# Mutational analysis of a minibinder against a PadR-family regulator

The target was a transcription regulator PadR N-terminal domain-containing protein from Alphaproteobacteria.

Target sequence: MEPNLVQFKKGVLELCVLALLSRTDSYGYDIASRLSDAIDMGEGTIYPLMRRMQKDGLVSTYFVESSSGPPRKYYTLTETGRRSLEAQRTAWVTFTQAVSTILAPVAKGDTPPHAKDRTGTRNAAATTTDTTGHSPLTVQKPFRNTQP

Starting binder sequence: PLKGKSKEEIEEVLEDLIDFIYDLKASENYNPKKAFNDFEYILEQILDEDEAKKILEELFGLDEETFVEKIKEDPEEVAEKLEEFFEKLLQ

All structures and effects described here come from a structural model and are plausible predictions that no experiment has checked.

## The middle of the first helix and the neighbouring second helix

The D19A/F20Y variant's predicted grip on the target was looser than that of the starting design, which served as the parent sequence. In the binder's first helix, Asp19 had formed a salt bridge with target Lys73, and both it and Phe20 had rested against target Tyr47. The variant had no reliable bound structure, so the lost charge and the added hydroxyl could not be judged separately.

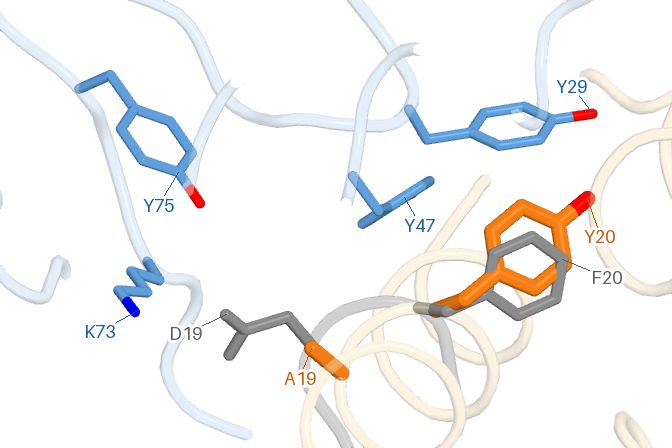
D19A and F20Y near target Tyr29, Tyr47 and Lys73, with old side chains in gray, new ones in orange and target residues in blue. Throughout, dashed lines are the polar contacts of just the one model drawn; the description keeps to bonds found in a majority of the models.

Put simply, D23N made the binder stick less tightly in the model. Binder Asp23 had hydrogen-bonded to the target's Gly28 and Tyr29 backbone and to Tyr47, and had paired with Arg72. Asparagine is similar in size but replaces a charged oxygen with a hydrogen-bond donor, which may have mismatched this site. No dependable placement emerged.

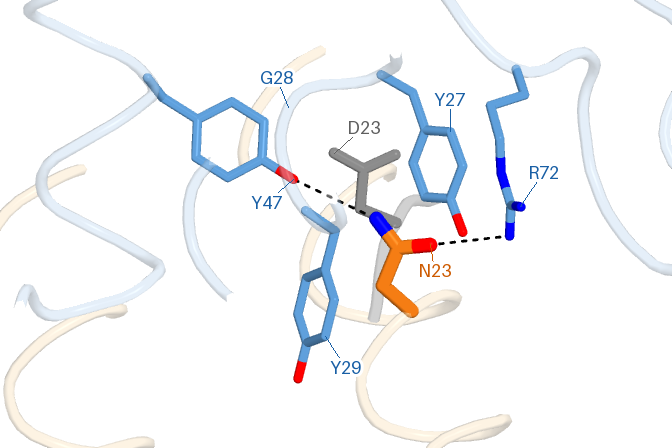
D23N beside target Gly28, Tyr29, Tyr47 and Arg72.

D23Q was flagged as probably far looser than the parent sequence. Glutamine both removes the charge and lengthens the side chain, plausibly overshooting the target backbone that aspartate had reached. The model could not settle on a complex.

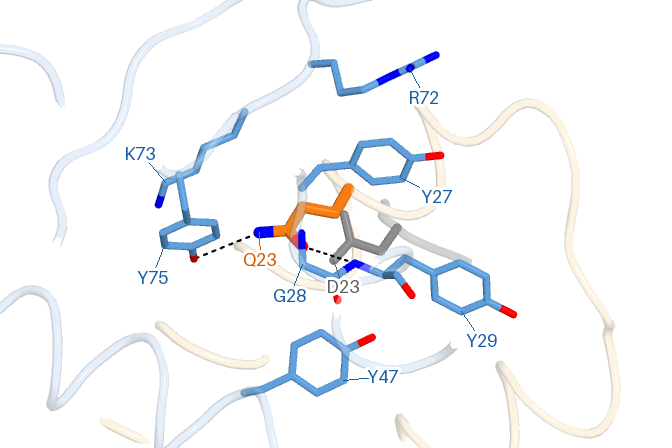
D23Q with target Gly28, Tyr29, Tyr47 and Arg72.

The Y41N mutation seemed to hurt predicted binding. Tyr41, on the binder's second helix, had lain over target Gly44 and Thr45. Glycine leaves a helix surface open to a flat ring, which a small amide would probably cover poorly, although the variant's position was too uncertain to confirm this.

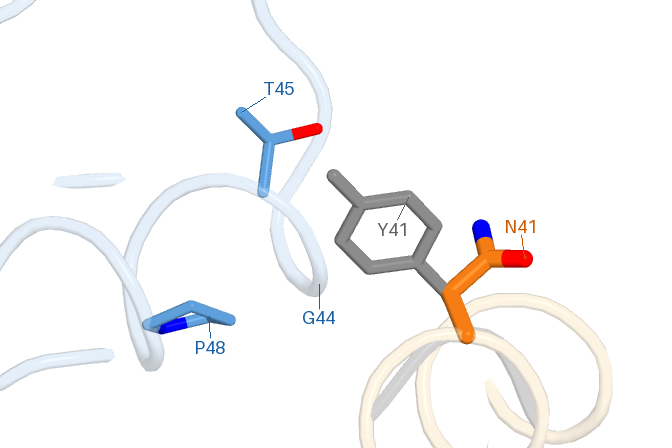
Y41N, overlaid on the parent's pose, near target Gly44, Thr45 and Pro48.

Once Y22R and D23E were introduced, the modelled interaction weakened. Binder Tyr22 had packed against target Pro70, a favourable ring-on-ring arrangement. Glutamate kept the charge at position 23 but extended its reach. Either mutation could have been responsible, and no trustworthy pose was available to distinguish them.

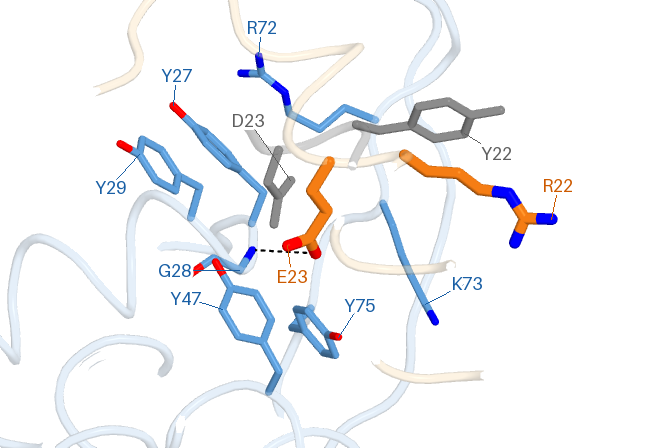
Y22R and D23E near target Tyr29, Tyr47, Arg72 and Lys73.

The D23W variant's predicted grip was far looser than before, again without a credible docking arrangement. A bulky indole cannot reproduce the hydrogen bonding of a carboxylate. Taken together, the substitutions suggested that binder position 23 needed both the short reach and the oxygen atoms of aspartate.

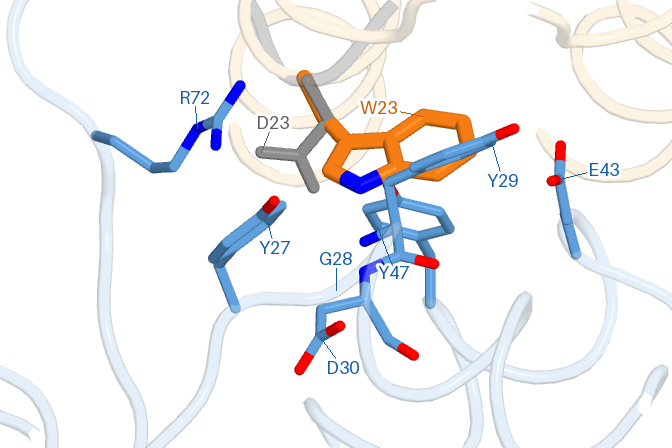
D23W, superimposed on the parent's pose, among target Gly28, Tyr29, Tyr47 and Arg72.

## The rim and the contacts around target Tyr47 and Arg51

In short, K34A left the binder predicted to stick about as before. Lys34, on the second helix, had only grazed target Gly42 and Glu43, and alanine made no persistent contact. Binder Asp23 lost its links to target Arg72 and the Tyr29 backbone, while binder Asp16 gained packing against target Arg51. The lysine appeared dispensable, but the mutation was not kept.

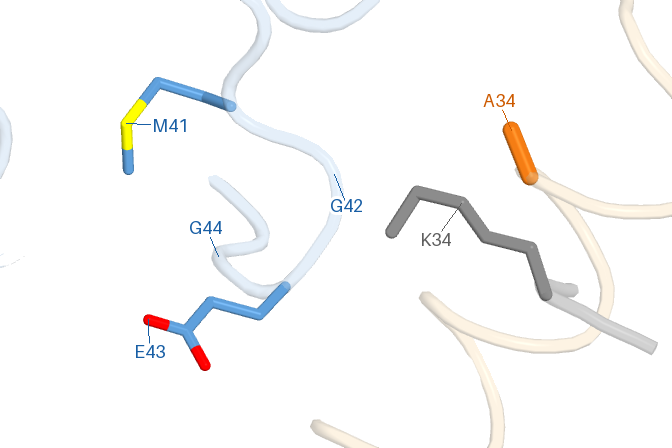
K34A opposite target Gly42 and Glu43.

The F20N/N29T variant registered as probably looser than the parent sequence. Binder Asn20 still touched target Tyr47, though with less nonpolar surface to offer than phenylalanine. In the binder's loop, the backbone of Asn29 had hydrogen-bonded to target Tyr29, whereas threonine only brushed that residue. Both differences could have contributed.

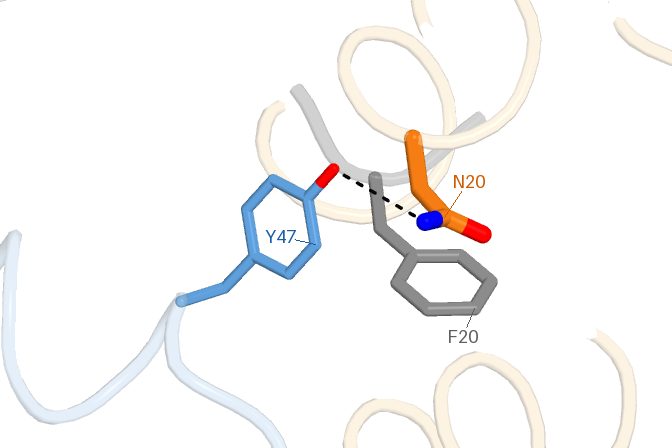
F20N against target Tyr47.

The D16N/S27T pair seemed to hurt predicted binding badly. Binder Asp16 had contacted target Tyr47 and formed a salt bridge with Arg51, while Ser27 in the binder's loop had touched target Tyr29. The mutations removed a charge and added a branch, but without a reliable complex the size of the loss remained unexplained.

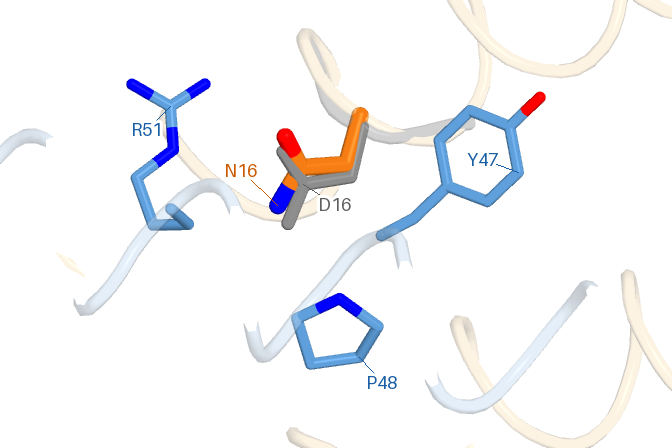
D16N, placed on the parent's pose, near target Tyr47, Pro48 and Arg51.

With E12R in place, the computed interaction weakened sharply. Glu12, early in the binder's first helix, had packed against target Arg51 and paired with Lys55. Arginine presumably turned attraction into repulsion at this basic patch, and the model found no convincing binding position.

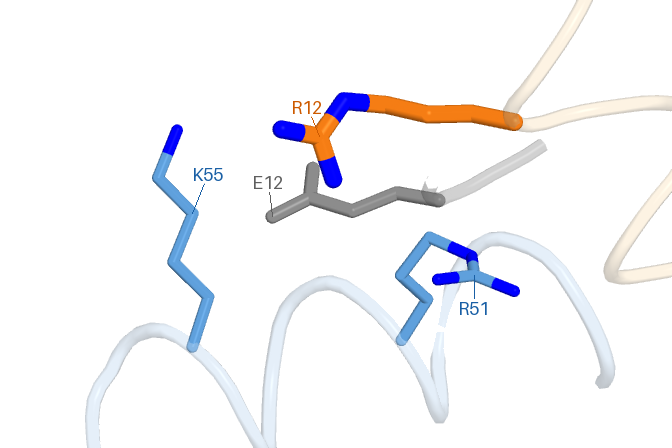
E12R facing target Arg51 and Lys55.

The I42L/Q45V variant's predicted grip was neither clearly tighter nor looser than before. On the binder's second helix, Ile42 had touched target Tyr47, and leucine reached Pro48 as well. Valine, however, gave up the contact between binder Gln45 and target Pro48. These and other small rearrangements may have balanced out, and the parent sequence was retained.

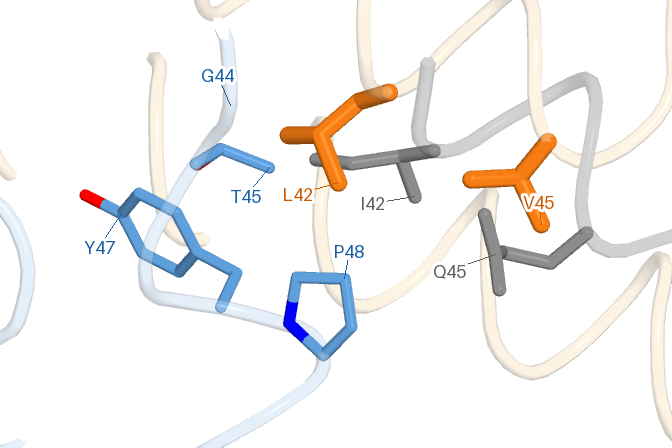
I42L and Q45V beside target Gly44, Thr45, Tyr47 and Pro48.

Put simply, E12D with D16P made the binder stick more tightly in the model. Binder Asp12 formed salt bridges with both Arg51 and Lys55 of the target, where glutamate had paired only with Lys55. Binder Pro16 gave up the aspartate's salt bridge but packed against target Tyr47, Pro48 and Arg51.

Proline usually disturbs a helix, yet here its compact nonpolar ring may have suited the surface while Asp12 took over the charge pairing. Neither mutation was tested alone. Both were carried forward as the new parent sequence.

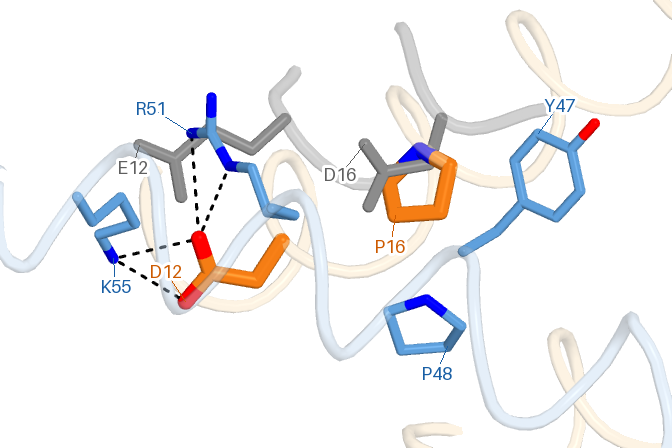
E12D and D16P with target Tyr47, Pro48, Arg51 and Lys55.

## The target's Pro70 loop and the basic patch

F20E with Y22H was marked as probably far looser than the parent sequence. Binder Phe20 and Tyr22 had provided aromatic packing against target Tyr47 and Pro70, respectively. A carboxylate is costly to bury, and histidine offers a smaller, more polar ring. These explanations remained tentative because the bound arrangement was uncertain.

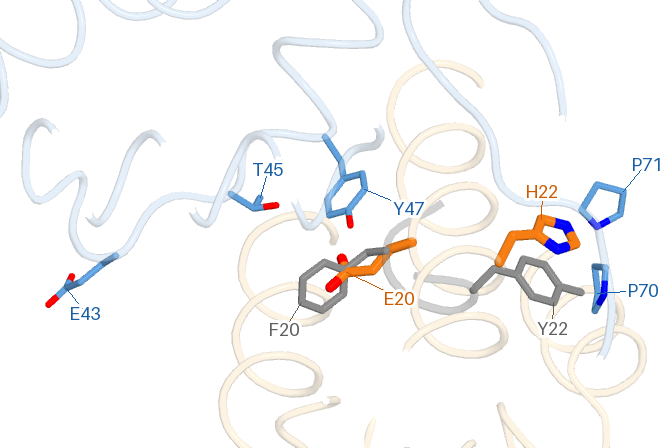
F20E and Y22H near target Glu43, Tyr47 and Pro70.

The K25A mutation seemed to help predicted binding. Lys25, near the end of the binder's first helix, had scarcely reached target Pro70, whereas alanine packed against it and the binder shifted on the target. Removing a long, flexible, charged side chain may have let the helix settle against this loop. K25A joined the parent sequence.

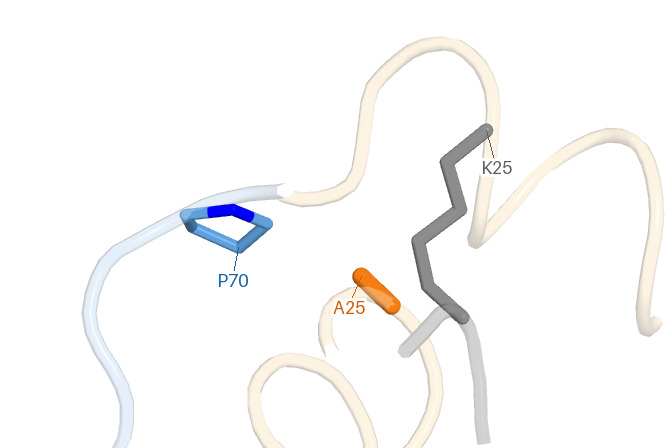
K25A next to target Pro70.

Once D12Y and I42L were introduced, the modelled interaction weakened greatly. Binder Tyr12 lay against target Arg51 and Lys55 but could not replace the aspartate's salt bridges, and binder Glu8 also lost its pairing with Lys55. Binder Leu42 kept the isoleucine's contacts with target Gly44 and Pro48 but not Tyr47, and the pose moved. Lost charge pairing was a plausible cause, though it was not isolated.

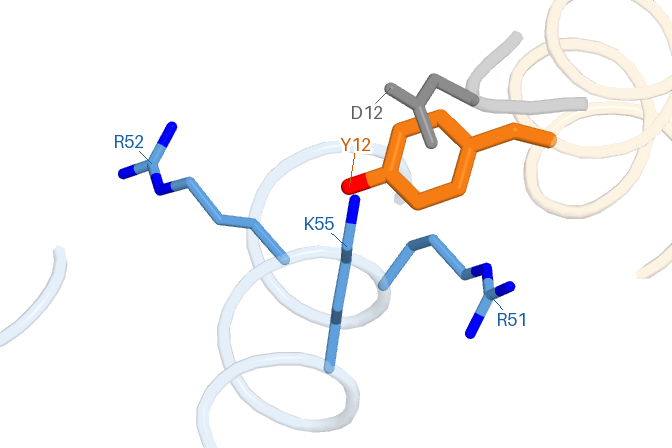
D12Y beside target Arg51, Arg52 and Lys55.

The A26N/S27V variant's predicted grip was tighter than before. Binder Ala26 had touched target Arg72 and bonded to it through its own backbone. Asparagine preserved those contacts, added hydrogen bonds to target Ser66 and the Pro70 backbone, and packed against Gly69. Binder Val27 lost the serine's hydrogen bond to target Arg72 but stayed against Tyr29.

An amide can both donate and accept hydrogen bonds, which probably suited the exposed loop, while valine offered the tyrosine ring a nonpolar partner. Their individual contributions were unresolved, and both entered the parent sequence.

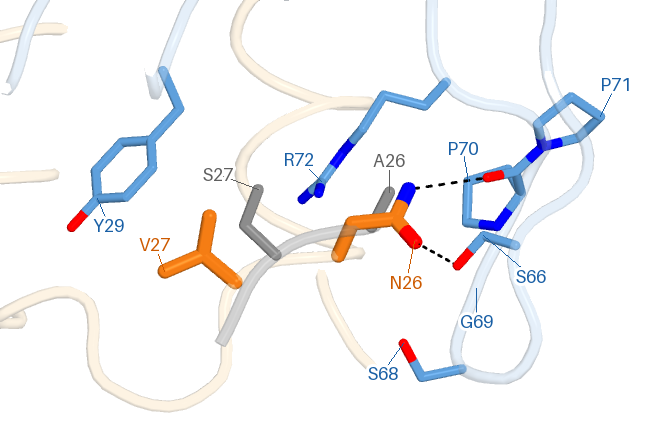
A26N and S27V with target Tyr29, Ser66, Gly69, Pro70 and Arg72.

## Binder positions facing target Arg51 and Pro48

In plain terms, E15T with I42F made the binder stick far less tightly in the model. Binder Glu15 had bridged target Arg51 and Lys73, whereas threonine merely touched Arg51. Binder Phe42 contacted target Gly44 and Pro48 in place of Tyr47 and Pro48, and neighbouring Tyr41 lost its hold on target Gly44 and Thr45. Both lost charge and added bulk may have mattered.

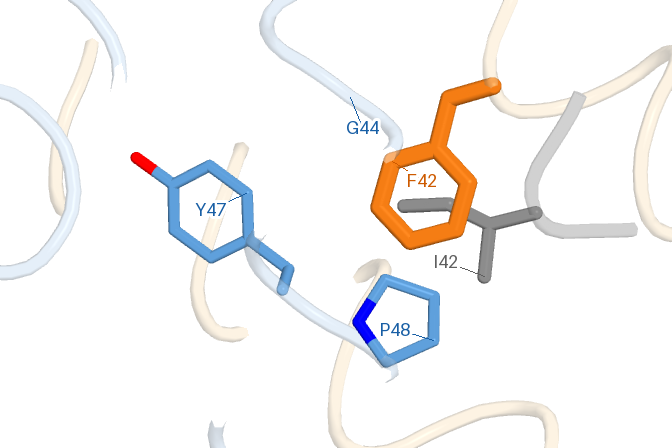
I42F near target Gly44, Tyr47 and Pro48.

E11L with E15A was flagged as probably far looser than the parent sequence. Binder Glu11 had been only marginally in contact with target Arg51, and leucine found no stable partner. Binder Ala15 still touched Arg51, but the salt bridges from position 15 vanished, as did that between binder Glu8 and target Lys55. Both variants lacking Glu15 thus fared poorly, suggesting that its charge mattered, although each carried another mutation.

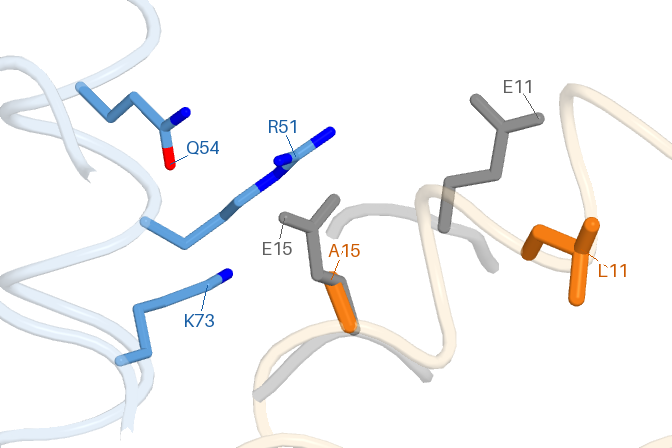
E11L and E15A opposite target Arg51, Gln54 and Lys73.

The I42L mutation alone seemed to do essentially nothing to predicted binding. Leucine kept the contact with target Pro48 and exchanged Tyr47 for Gly44, with minor gains and losses elsewhere. It was not adopted. Its neutrality pointed to D12Y as the likely liability in the earlier pair, although that variant had a different parent.

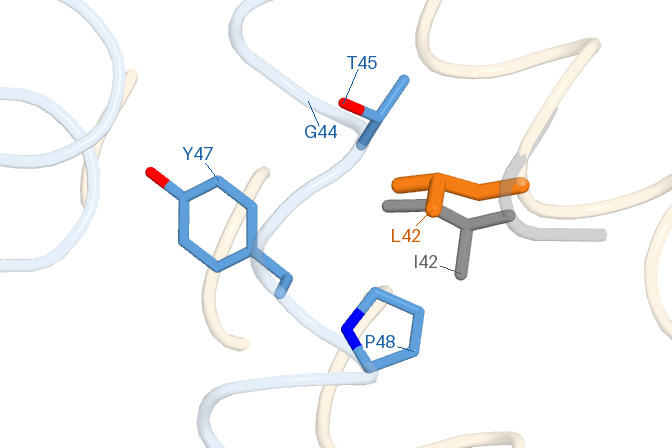
I42L alongside target Gly44, Thr45, Tyr47 and Pro48.

## What the target asks of a binder

The best design carried E12D, D16P, K25A, A26N and S27V. It had a confidently modelled interface and was predicted to bind far better than the starting design.

Final binder sequence: PLKGKSKEEIEDVLEPLIDFIYDLANVENYNPKKAFNDFEYILEQILDEDEAKKILEELFGLDEETFVEKIKEDPEEVAEKLEEFFEKLLQ

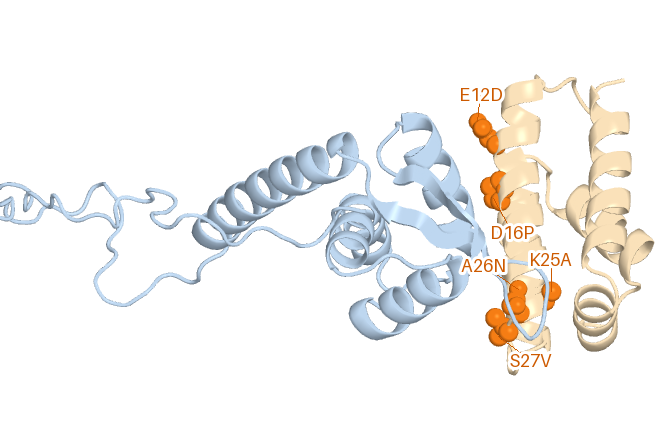
The final complex, with the target in pale blue, the binder in pale orange and side chains that differ from the start as orange spheres.

The predictions favoured acidic side chains along the binder's first helix, with Glu8, Asp12, Glu15 and Asp19 facing target Arg51, Lys55 and Lys73. Binder Asp23 was best left alone, probably because its short carboxylate fitted the target's Gly28 and Tyr29 backbone and Tyr47.

Around target Gly44, Tyr47 and Pro48, the model favoured nonpolar packing from binder Pro16, Phe20, Tyr41 and either isoleucine or leucine at 42. At the target's Pro70 loop, it favoured binder Tyr22, a small alanine at 25 and a hydrogen-bonding asparagine at 26, with Val27 against target Tyr29. Several of these preferences rested only on paired mutations.

The predictions argued against a positive charge at binder position 12, replacing Asp23 or shrinking Tyr41 to asparagine. With less certainty, they also argued against removing the acids at 12, 15 and 19, making position 20 polar or enlarging position 42 to an aromatic ring.